The target is an acyl carrier protein from Streptosporangiales, or possibly one domain of a larger protein, and the binder is a 125-residue nanobody.

Target sequence: MSPSEENVTAELMTFVRTRFLDGDPGGELEETSPLLEWGVLDSINSAVLLTFLNERWGDDVDLETIAARDFATVRGIAAMICARSAYPRSATSRSSSATS

Starting nanobody: EVQLVESGGGLVQPGGSLRLSCAASGVTFRPNAMGWFRQAPGKGREFVATHSNEGGGVRTNYADSVKGRFTISRDNAGNSVYLQMNSLRAEDTAVYYCLFLDFDFSPGGELRSYWGQGTQVTVSS

This is the structural model for those sequences.
């Protein structure tokens, strides 16, 4: 099933809030929050986030190269994932590998 | 065409040591960060260790579960990364993957990531 941008955004907001912002008790995180400017995405946290993206959506989308502007906000990441999910991978079909 | 090849995995008894290596081929750049991640059967891939050389210094970080037992290092050329694993435990059993990152966070930049195929580490008596 193709991910909706709303659902992807919700998953990413939860991940960033929980893993990088100690639950965000002040409620400051928004989907447009500039994570690079906030210093949230340093090299270590970027590797952690990229691992999550690959484990969650990497079977459906190629995440080898990501534009920095897309990686800078939750909204940008979610939009990128959904846009790339809409295009079939040229080498393989995702639906043919959907068995157990 | 960058390829990363992990080596050094194997079967070892609890308390033993292994040294993992990750060598890159086809690399014409020096990655900003390198790291090790692992995946146990039926679980997601988890962070183990990173070595970063960006923004004016070398930084290393470790997962709490391996701190004090594992040491990440990088050769002087920067195309190989190593993980020294001491005092191994059954819960360290996993496929270990290396990661190279080459990223530019300026507005026109890109994040490029490269993963190896993995090397199996099994800790069993």
């Amino acid at each position: 099933m193709s991910p909706s941008e709303e659902n992807v955004t919700a998953e990413l907001m939860t991940f960033v809030r929980t893993r990088f912002l100690d639950g965000d008790p002040g409620g400051e995180l928004e989907e447009t929050s500039p994570l690079l400017e906030w210093g949230v995405l340093d090299s270590i946290n970027s590797a952690v986030l990229l691992t999550f993206l690959n484990e969650r959506w990497g079977d459906d989308v190629d995440l080898e190269t990501i534009a920095a502007r897309d990686f800078a906000t939750v909204r940008g990441i979610a939009a990128m994932i959904c846009a790339r999910s809409a295009y079939p991978r040229s080498a393989t079909s995702r639906s043919s590998s959907a068995t157990s | 065409e960058v390829q990363l090849v992990e080596s050094g995995g194997g079967l070892v008894q609890p308390g033993g040591s292994l040294r993992l290596s990750c060598a890159a081929s086809g690399v014409t750049f020096r990655p900003n960060a390198m790291g090790w991640f692992r995946q146990a059967p039926g679980k997601g891939r988890e962070f183990v260790a990173t070595h970063s050389n960006e923004g004016g210094g070398v930084r290393t970080n470790y997962a709490d579960s391996v701190k004090g037992r594992f040491t990440i290092s990088r050769d002087n050329a920067g195309n190989s990364v190593y993980l020294q694993m001491n005092s191994l435990r059954a819960e360290d059993t996993a496929v270990y993957y290396c990661l190279f990152l080459d990223f530019d966070f300026s507005p026109g930049g890109e994040l490029r990531s490269y993963w190896g195929q993995g090397t199996q580490v099994t800790v069993s008596s």

The site centers on a target helix bearing Ser43, Ile44, Ala47, Leu50 and Thr51, together with a stretch from Glu64 to Ala68 and the nearby Leu36 and Phe71. In the starting design, the nanobody's CDR2 loop meets the beginning of the helix, framework residues lie farther along it, and CDR3 reaches across to pair its backbone with target Glu64, Ile66 and Ala68. Residues are numbered sequentially along each chain, not by an antibody scheme.

Every structure and binding outcome here is predicted, and none is measured. Each trial makes one mutation in the best design so far and is judged against that design.

The first trial, P107Q in CDR3, leaves the nanobody less likely to bind, by the model. Binder Pro107 only grazes target Arg69, and glutamine finds no lasting partner. With so little contact at stake, the cost may lie in loop shape, since proline restricts the backbone and glutamine frees it.

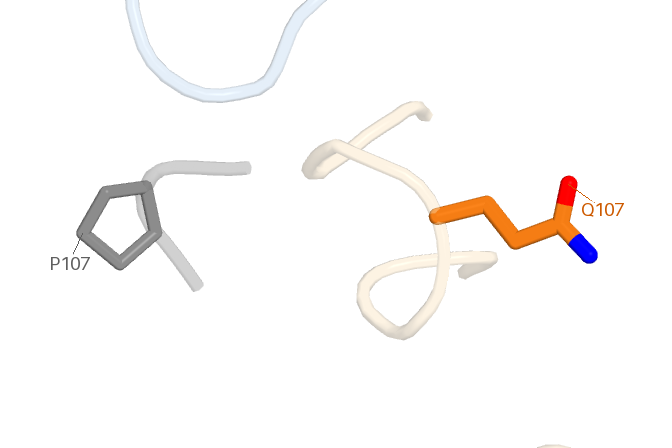
P107Q, with the old binder overlaid on the new pose and no target residue near enough to draw; close-ups show old side chains in gray, new ones in orange and target residues in blue. Dashes in these pictures mark polar contacts in a single prediction; the description keeps to bonds found in a majority of the models.

F103G, also in CDR3, lowers the modelled likelihood of binding. The ring of binder Phe103 rests against target Ser43, and with glycine there the model cannot place the nanobody with confidence. Removing the ring and loosening the backbone probably deprive the loop of a support on the helix.

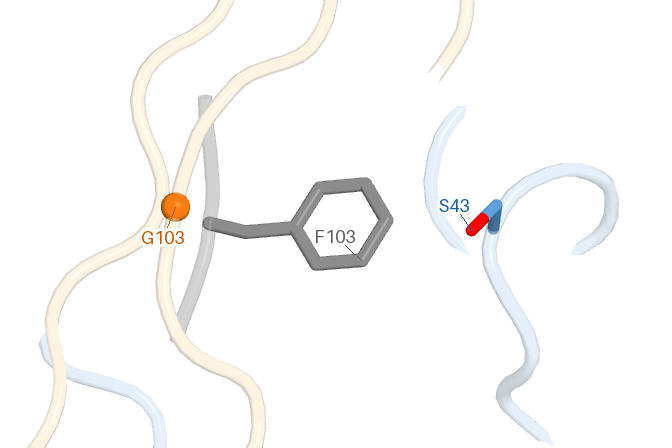
F103G, shown with target Ser43.

With S52A in CDR2, the model finds binding far more likely. Binder Ser52 forms a hydrogen bond to target Ser43, whereas alanine gives this up and sits against Ile44. The framework contacts change too: binder Phe47 leaves target Val48 and gains a backbone hydrogen bond to Glu55, while binder Phe37 leaves Ala47. A small nonpolar group seems to suit the neighboring isoleucine and allow a better seating, even though binder Glu54 now approaches the like charge of target Asp42. The mutation is carried forward.

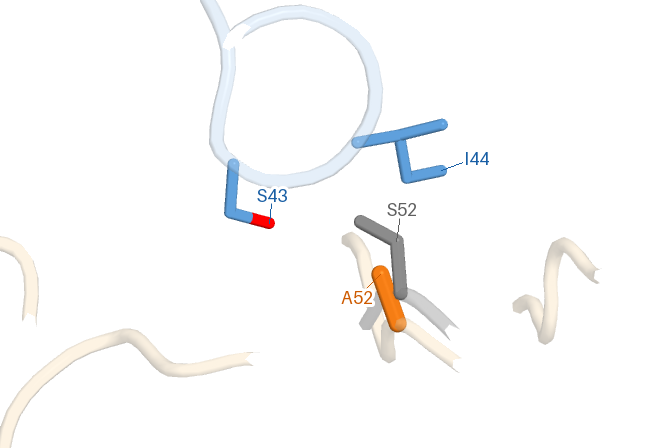
S52A beside target Ser43 and Ile44, with the old binder overlaid on the new pose.

The next trial, S113T in CDR3, makes the design more likely to bind, by the model. Serine and threonine form the same backbone hydrogen bond with target Glu64, but binder Trp115 now lies against that glutamate as well. Threonine's branched side chain favors an extended backbone, which may steady the pairing between the chains. Thr113 joins Ala52 in the best design so far.

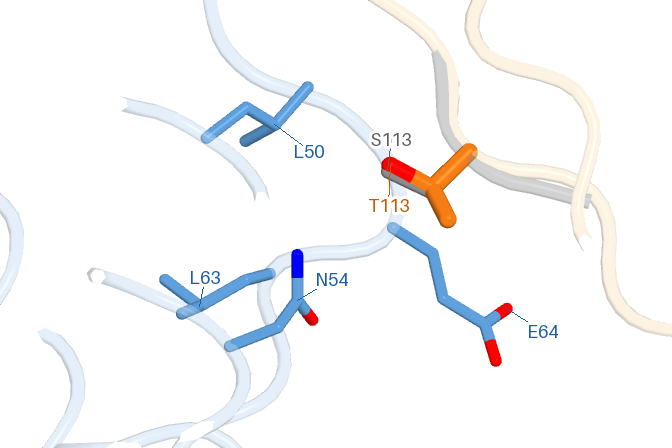
S113T among target Leu50, Asn54, Leu63 and Glu64.

F103Y makes predicted binding far less likely. At this stage binder Phe103 covers target Ser43, Ser46 and Ala47, but tyrosine keeps only Ser43. The nanobody shifts, and its Phe37 loses target Asn54 and Glu55. The added hydroxyl apparently fits poorly against the helix. Taken with the glycine result, this suggests a need for a nonpolar ring with nothing on its tip.

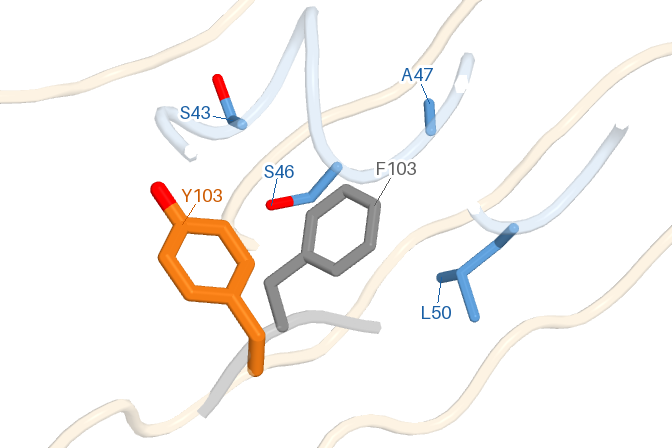
F103Y with target Ser43, Ser46, Ala47 and Leu50.

The same substitution two residues along, F105Y, raises the likelihood of binding in the model. Binder Phe105 touches target Leu36 and Ser46. Tyrosine keeps Leu36, extends to Leu41, Ala68 and Phe71, and forms a hydrogen bond to Ser46. Here the hydroxyl has a partner and the ring has nonpolar surroundings, a plausible reason for the gain. Elsewhere, binder Glu54 is no longer close to target Asp42. Tyr105 is kept, along with Ala52 and Thr113.

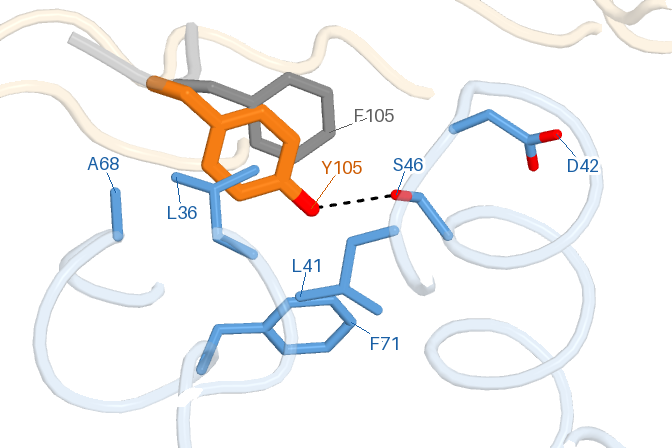
F105Y amid target Leu36, Leu41, Asp42, Ser46, Ala68 and Phe71.

After T113Y, the model rates the nanobody far less likely to bind. Tyrosine reaches target Leu50, Leu63 and Glu64 and forms hydrogen bonds to Asn54 and the Leu63 backbone. However, the backbone bond from binder Thr113 to Glu64 disappears, the pose moves, and binder Phe37 and Phe47 lose contacts with target Glu55. The large ring seems to win its local contacts by displacing a better overall arrangement.

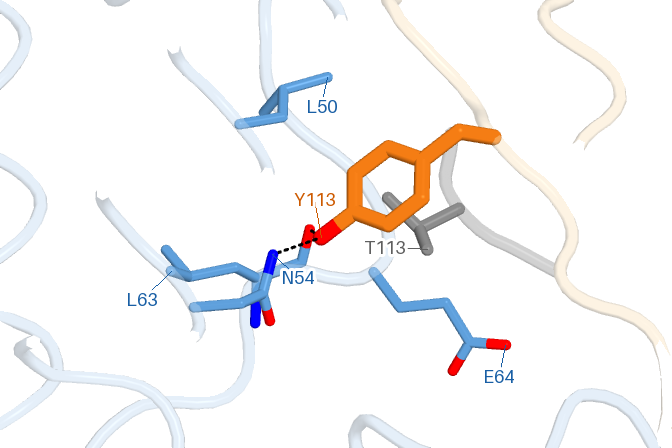
T113Y with target Leu50, Asn54, Leu63 and Glu64.

Y105M brings a large drop in the predicted chance of binding. Of the target residues that binder Tyr105 engages, methionine retains only Leu36, losing Leu41, Ala68, Phe71 and the hydrogen bond to Ser46. Nonpolar character alone appears insufficient, as a flexible chain supplies neither the broad ring nor the hydroxyl.

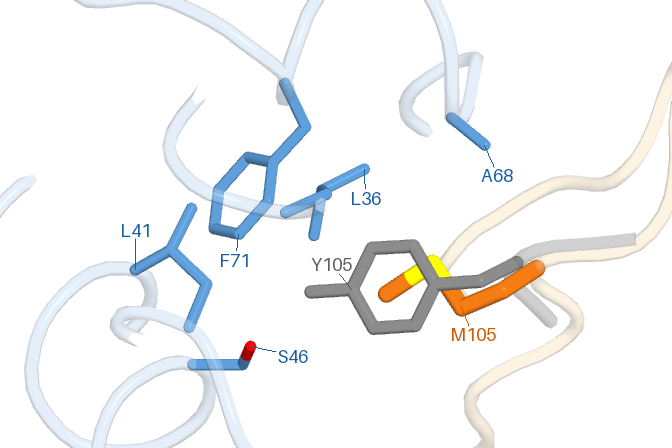
Y105M with target Leu36, Leu41, Ser46, Ala68 and Phe71.

In CDR2, V58T is less likely to bind, by the model. Valine and the similarly shaped but polar threonine both just brush target Ile44. Elsewhere, binder Ala52 loses target Ser43, Asn61 loses Val48, and Tyr105 loses Leu41. The effect may be indirect, because the contact at position 58 itself does not explain it.

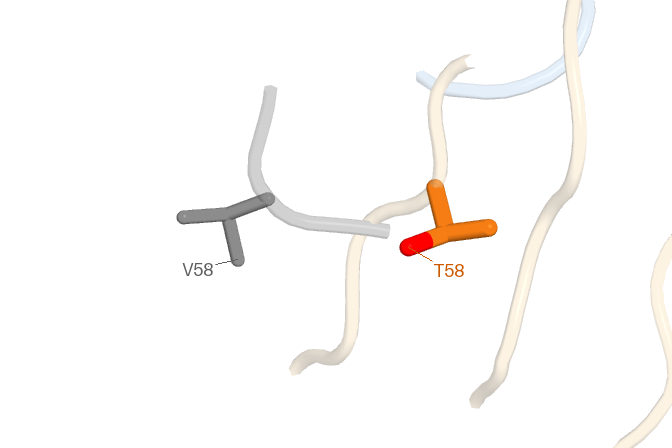
V58T, with the old binder overlaid on the new pose and no target residue within drawing range.

The CDR1 mutation N32M makes binding much less likely in the prediction. Both asparagine and methionine have only marginal contact with target Ser43, but in CDR3, binder Phe103 slips from Ser43 toward Leu50 and Tyr105 loses Ala68. Asn32 may help position the neighboring loops in a way that a longer, nonpolar side chain cannot.

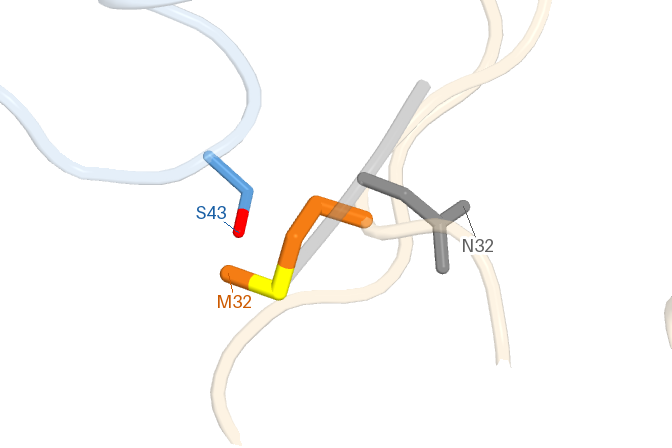
N32M near target Ser43.

For E54F in CDR2, the modelled likelihood of binding falls sharply. Binder Glu54 lies at the fringe of target Ser43 and Ile44, and phenylalanine merely skims Ser43. Binder Ala52 also loses Ser43, and Tyr105 loses Leu41. Removing a negative charge from the vicinity of target Asp42 might seem helpful, but the replacement is a hydrophobic ring that probably finds little to bury itself against.

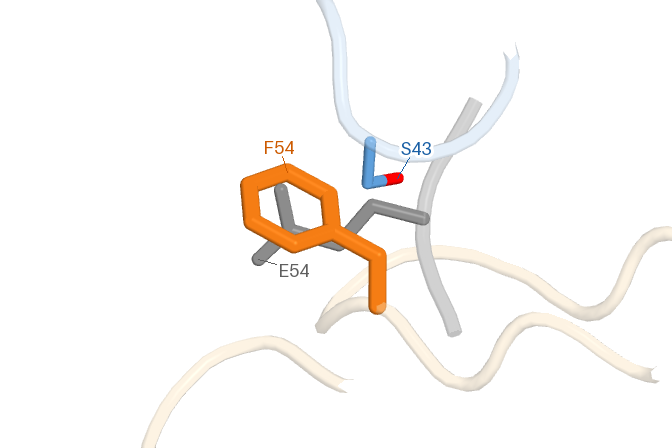
E54F near target Ser43.

P31L, in CDR1, is far less likely to bind according to the model. Leucine touches target Ser43 as faintly as proline does, while binder Tyr105 loses target Leu41 and binder Arg59 gains Ile44. These small changes hardly account for the outcome, so proline's constraint on the loop may be what matters.

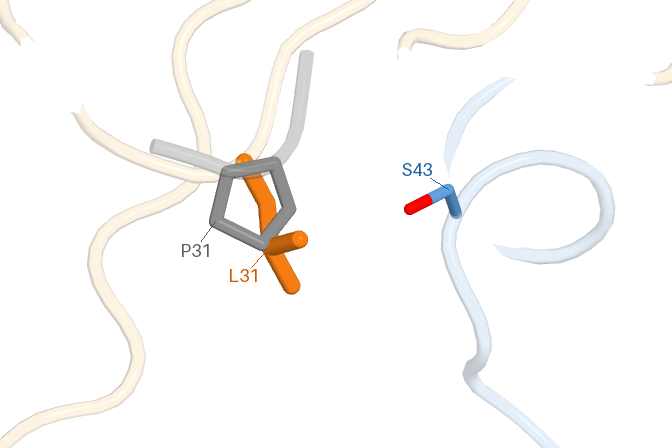
P31L near target Ser43.

With N32D, the model again considers binding less likely. Aspartate preserves asparagine's shape and its faint contact with target Ser43, but adds a negative charge. Binder Tyr105 loses Ala68, and binder Glu54 moves near target Asp42. Since methionine also fares worse, the position seems to prefer a compact, neutral, polar side chain.

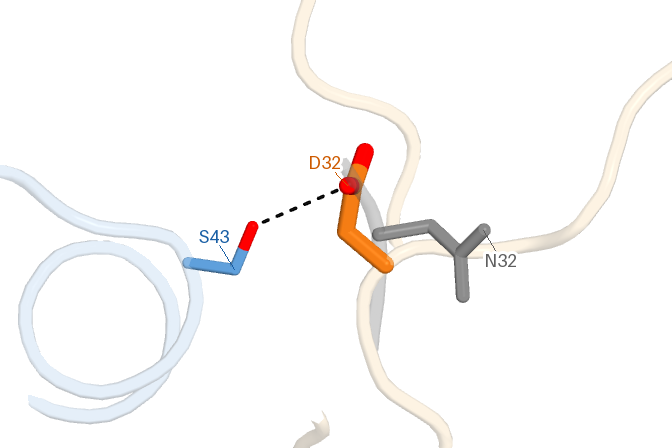
N32D near target Ser43.

E110D in CDR3 leaves the design much less likely to bind, by the model. Aspartate keeps the charge of binder Glu110 and its contact with target Thr65, yet binder Tyr105 loses Leu41 and Ala68, and Ala52 loses Ser43. Position 110 lies between Gly109 and Leu111, which both pair with the target backbone. Aspartate is shorter and less suited to extended chains, so it may disturb this segment.

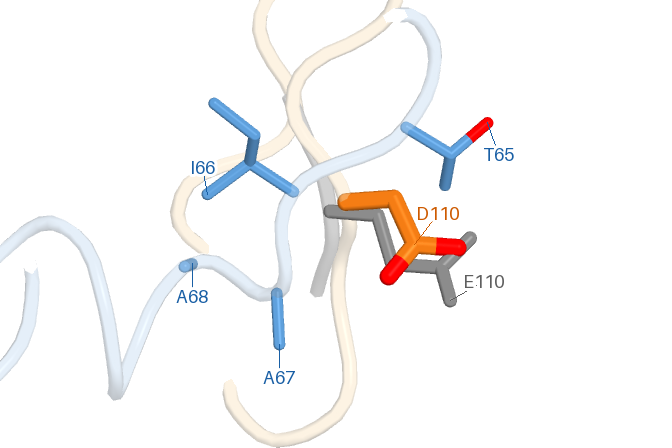
E110D alongside target Thr65, Ile66, Ala67 and Ala68.

The model gives L99A, at the base of CDR3, a far lower likelihood of binding. Binder Leu99 only lightly touches target Thr51, and alanine makes no consistent contact. The nanobody changes position, with its Phe37 losing target Asn54 and Glu55 and its Phe47 losing Thr51. Leucine's bulk probably supports the binding face from within.

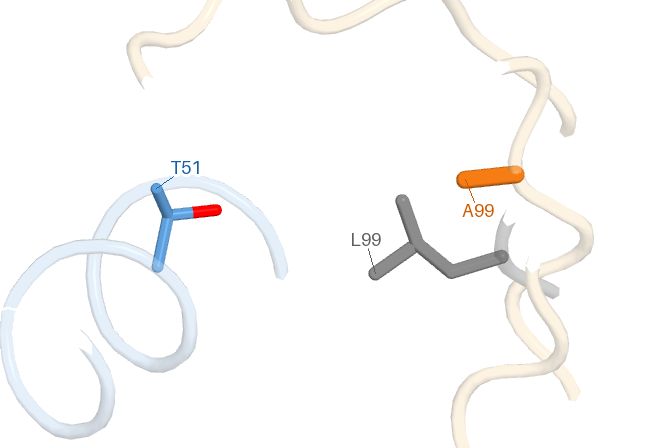
L99A near target Thr51.

V58Y leaves the design about as likely to bind as before, by the model. Tyrosine, like valine, is at the very edge of target Ile44, and the other contacts hold. There is apparently room for a ring but little for it to gain, and Val58 stays.

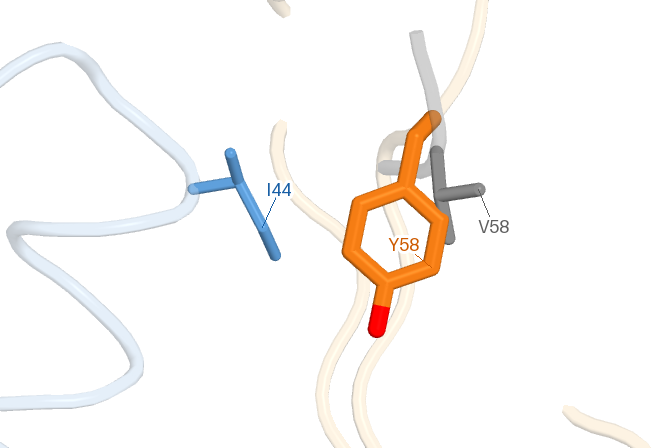
V58Y near target Ile44.

With P31Q, predicted binding becomes far less likely. Glutamine loses even proline's faint contact with target Ser43, while binder Asn61 loses Val48 and Tyr105 loses Ala68. A polar and a nonpolar replacement both fare poorly here, which supports the inference that proline helps shape CDR1.

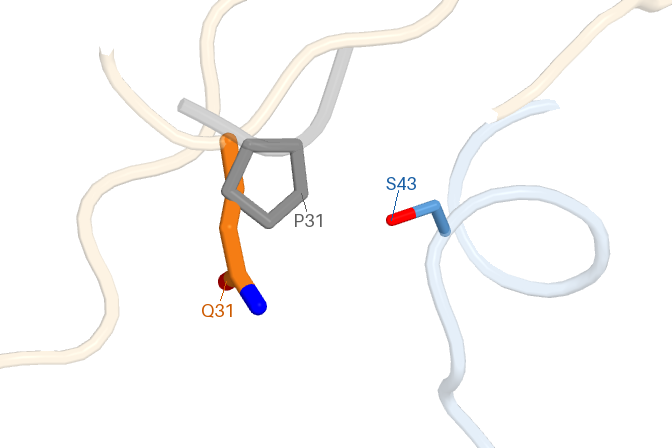
P31Q near target Ser43.

The best design overall carries S52A+S113T+F105Y. It has a confidently predicted interface and is far more likely to bind than the starting nanobody, by the model.

Final nanobody: EVQLVESGGGLVQPGGSLRLSCAASGVTFRPNAMGWFRQAPGKGREFVATHANEGGGVRTNYADSVKGRFTISRDNAGNSVYLQMNSLRAEDTAVYYCLFLDFDYSPGGELRTYWGQGTQVTVSS

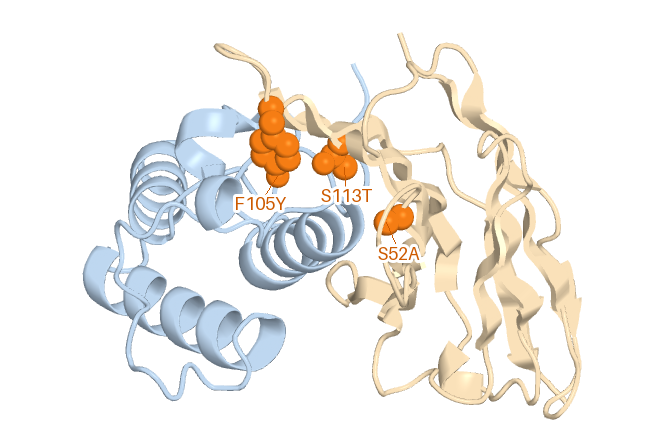
The whole final complex, with the target in pale blue, the binder in pale orange and the side chains that differ from the start as orange spheres.

For this target, the predictions favor a binder that covers the helix and pairs with the adjacent backbone. On the helix, they favor a small nonpolar residue at binder position 52, against target Ser43 and Ile44, and phenylalanine at 103, over Ser43, Ser46 and Ala47. At 105 they favor tyrosine, whose ring meets target Leu36, Leu41, Ala68 and Phe71 while its hydroxyl bonds to Ser46. Binder Gly109, Leu111 and Thr113 supply the backbone pairing with target Ala68, Ile66 and Glu64, best served by glutamate at 110 and a small branched side chain at 113. Framework Phe37 and Phe47 cover target Thr51 and Glu55, and binder Arg45 forms a salt bridge with Asp59, though no trial tests these positions directly.

The predictions disfavor a large ring at binder position 113, a hydroxyl on the ring at 103, and loss of the ring at 103 or 105. They also favor retaining binder Pro31, Asn32, Glu54, Leu99 and Pro107, and avoiding threonine at 58. These positions make little contact with the target, but they may hold in place the residues that do.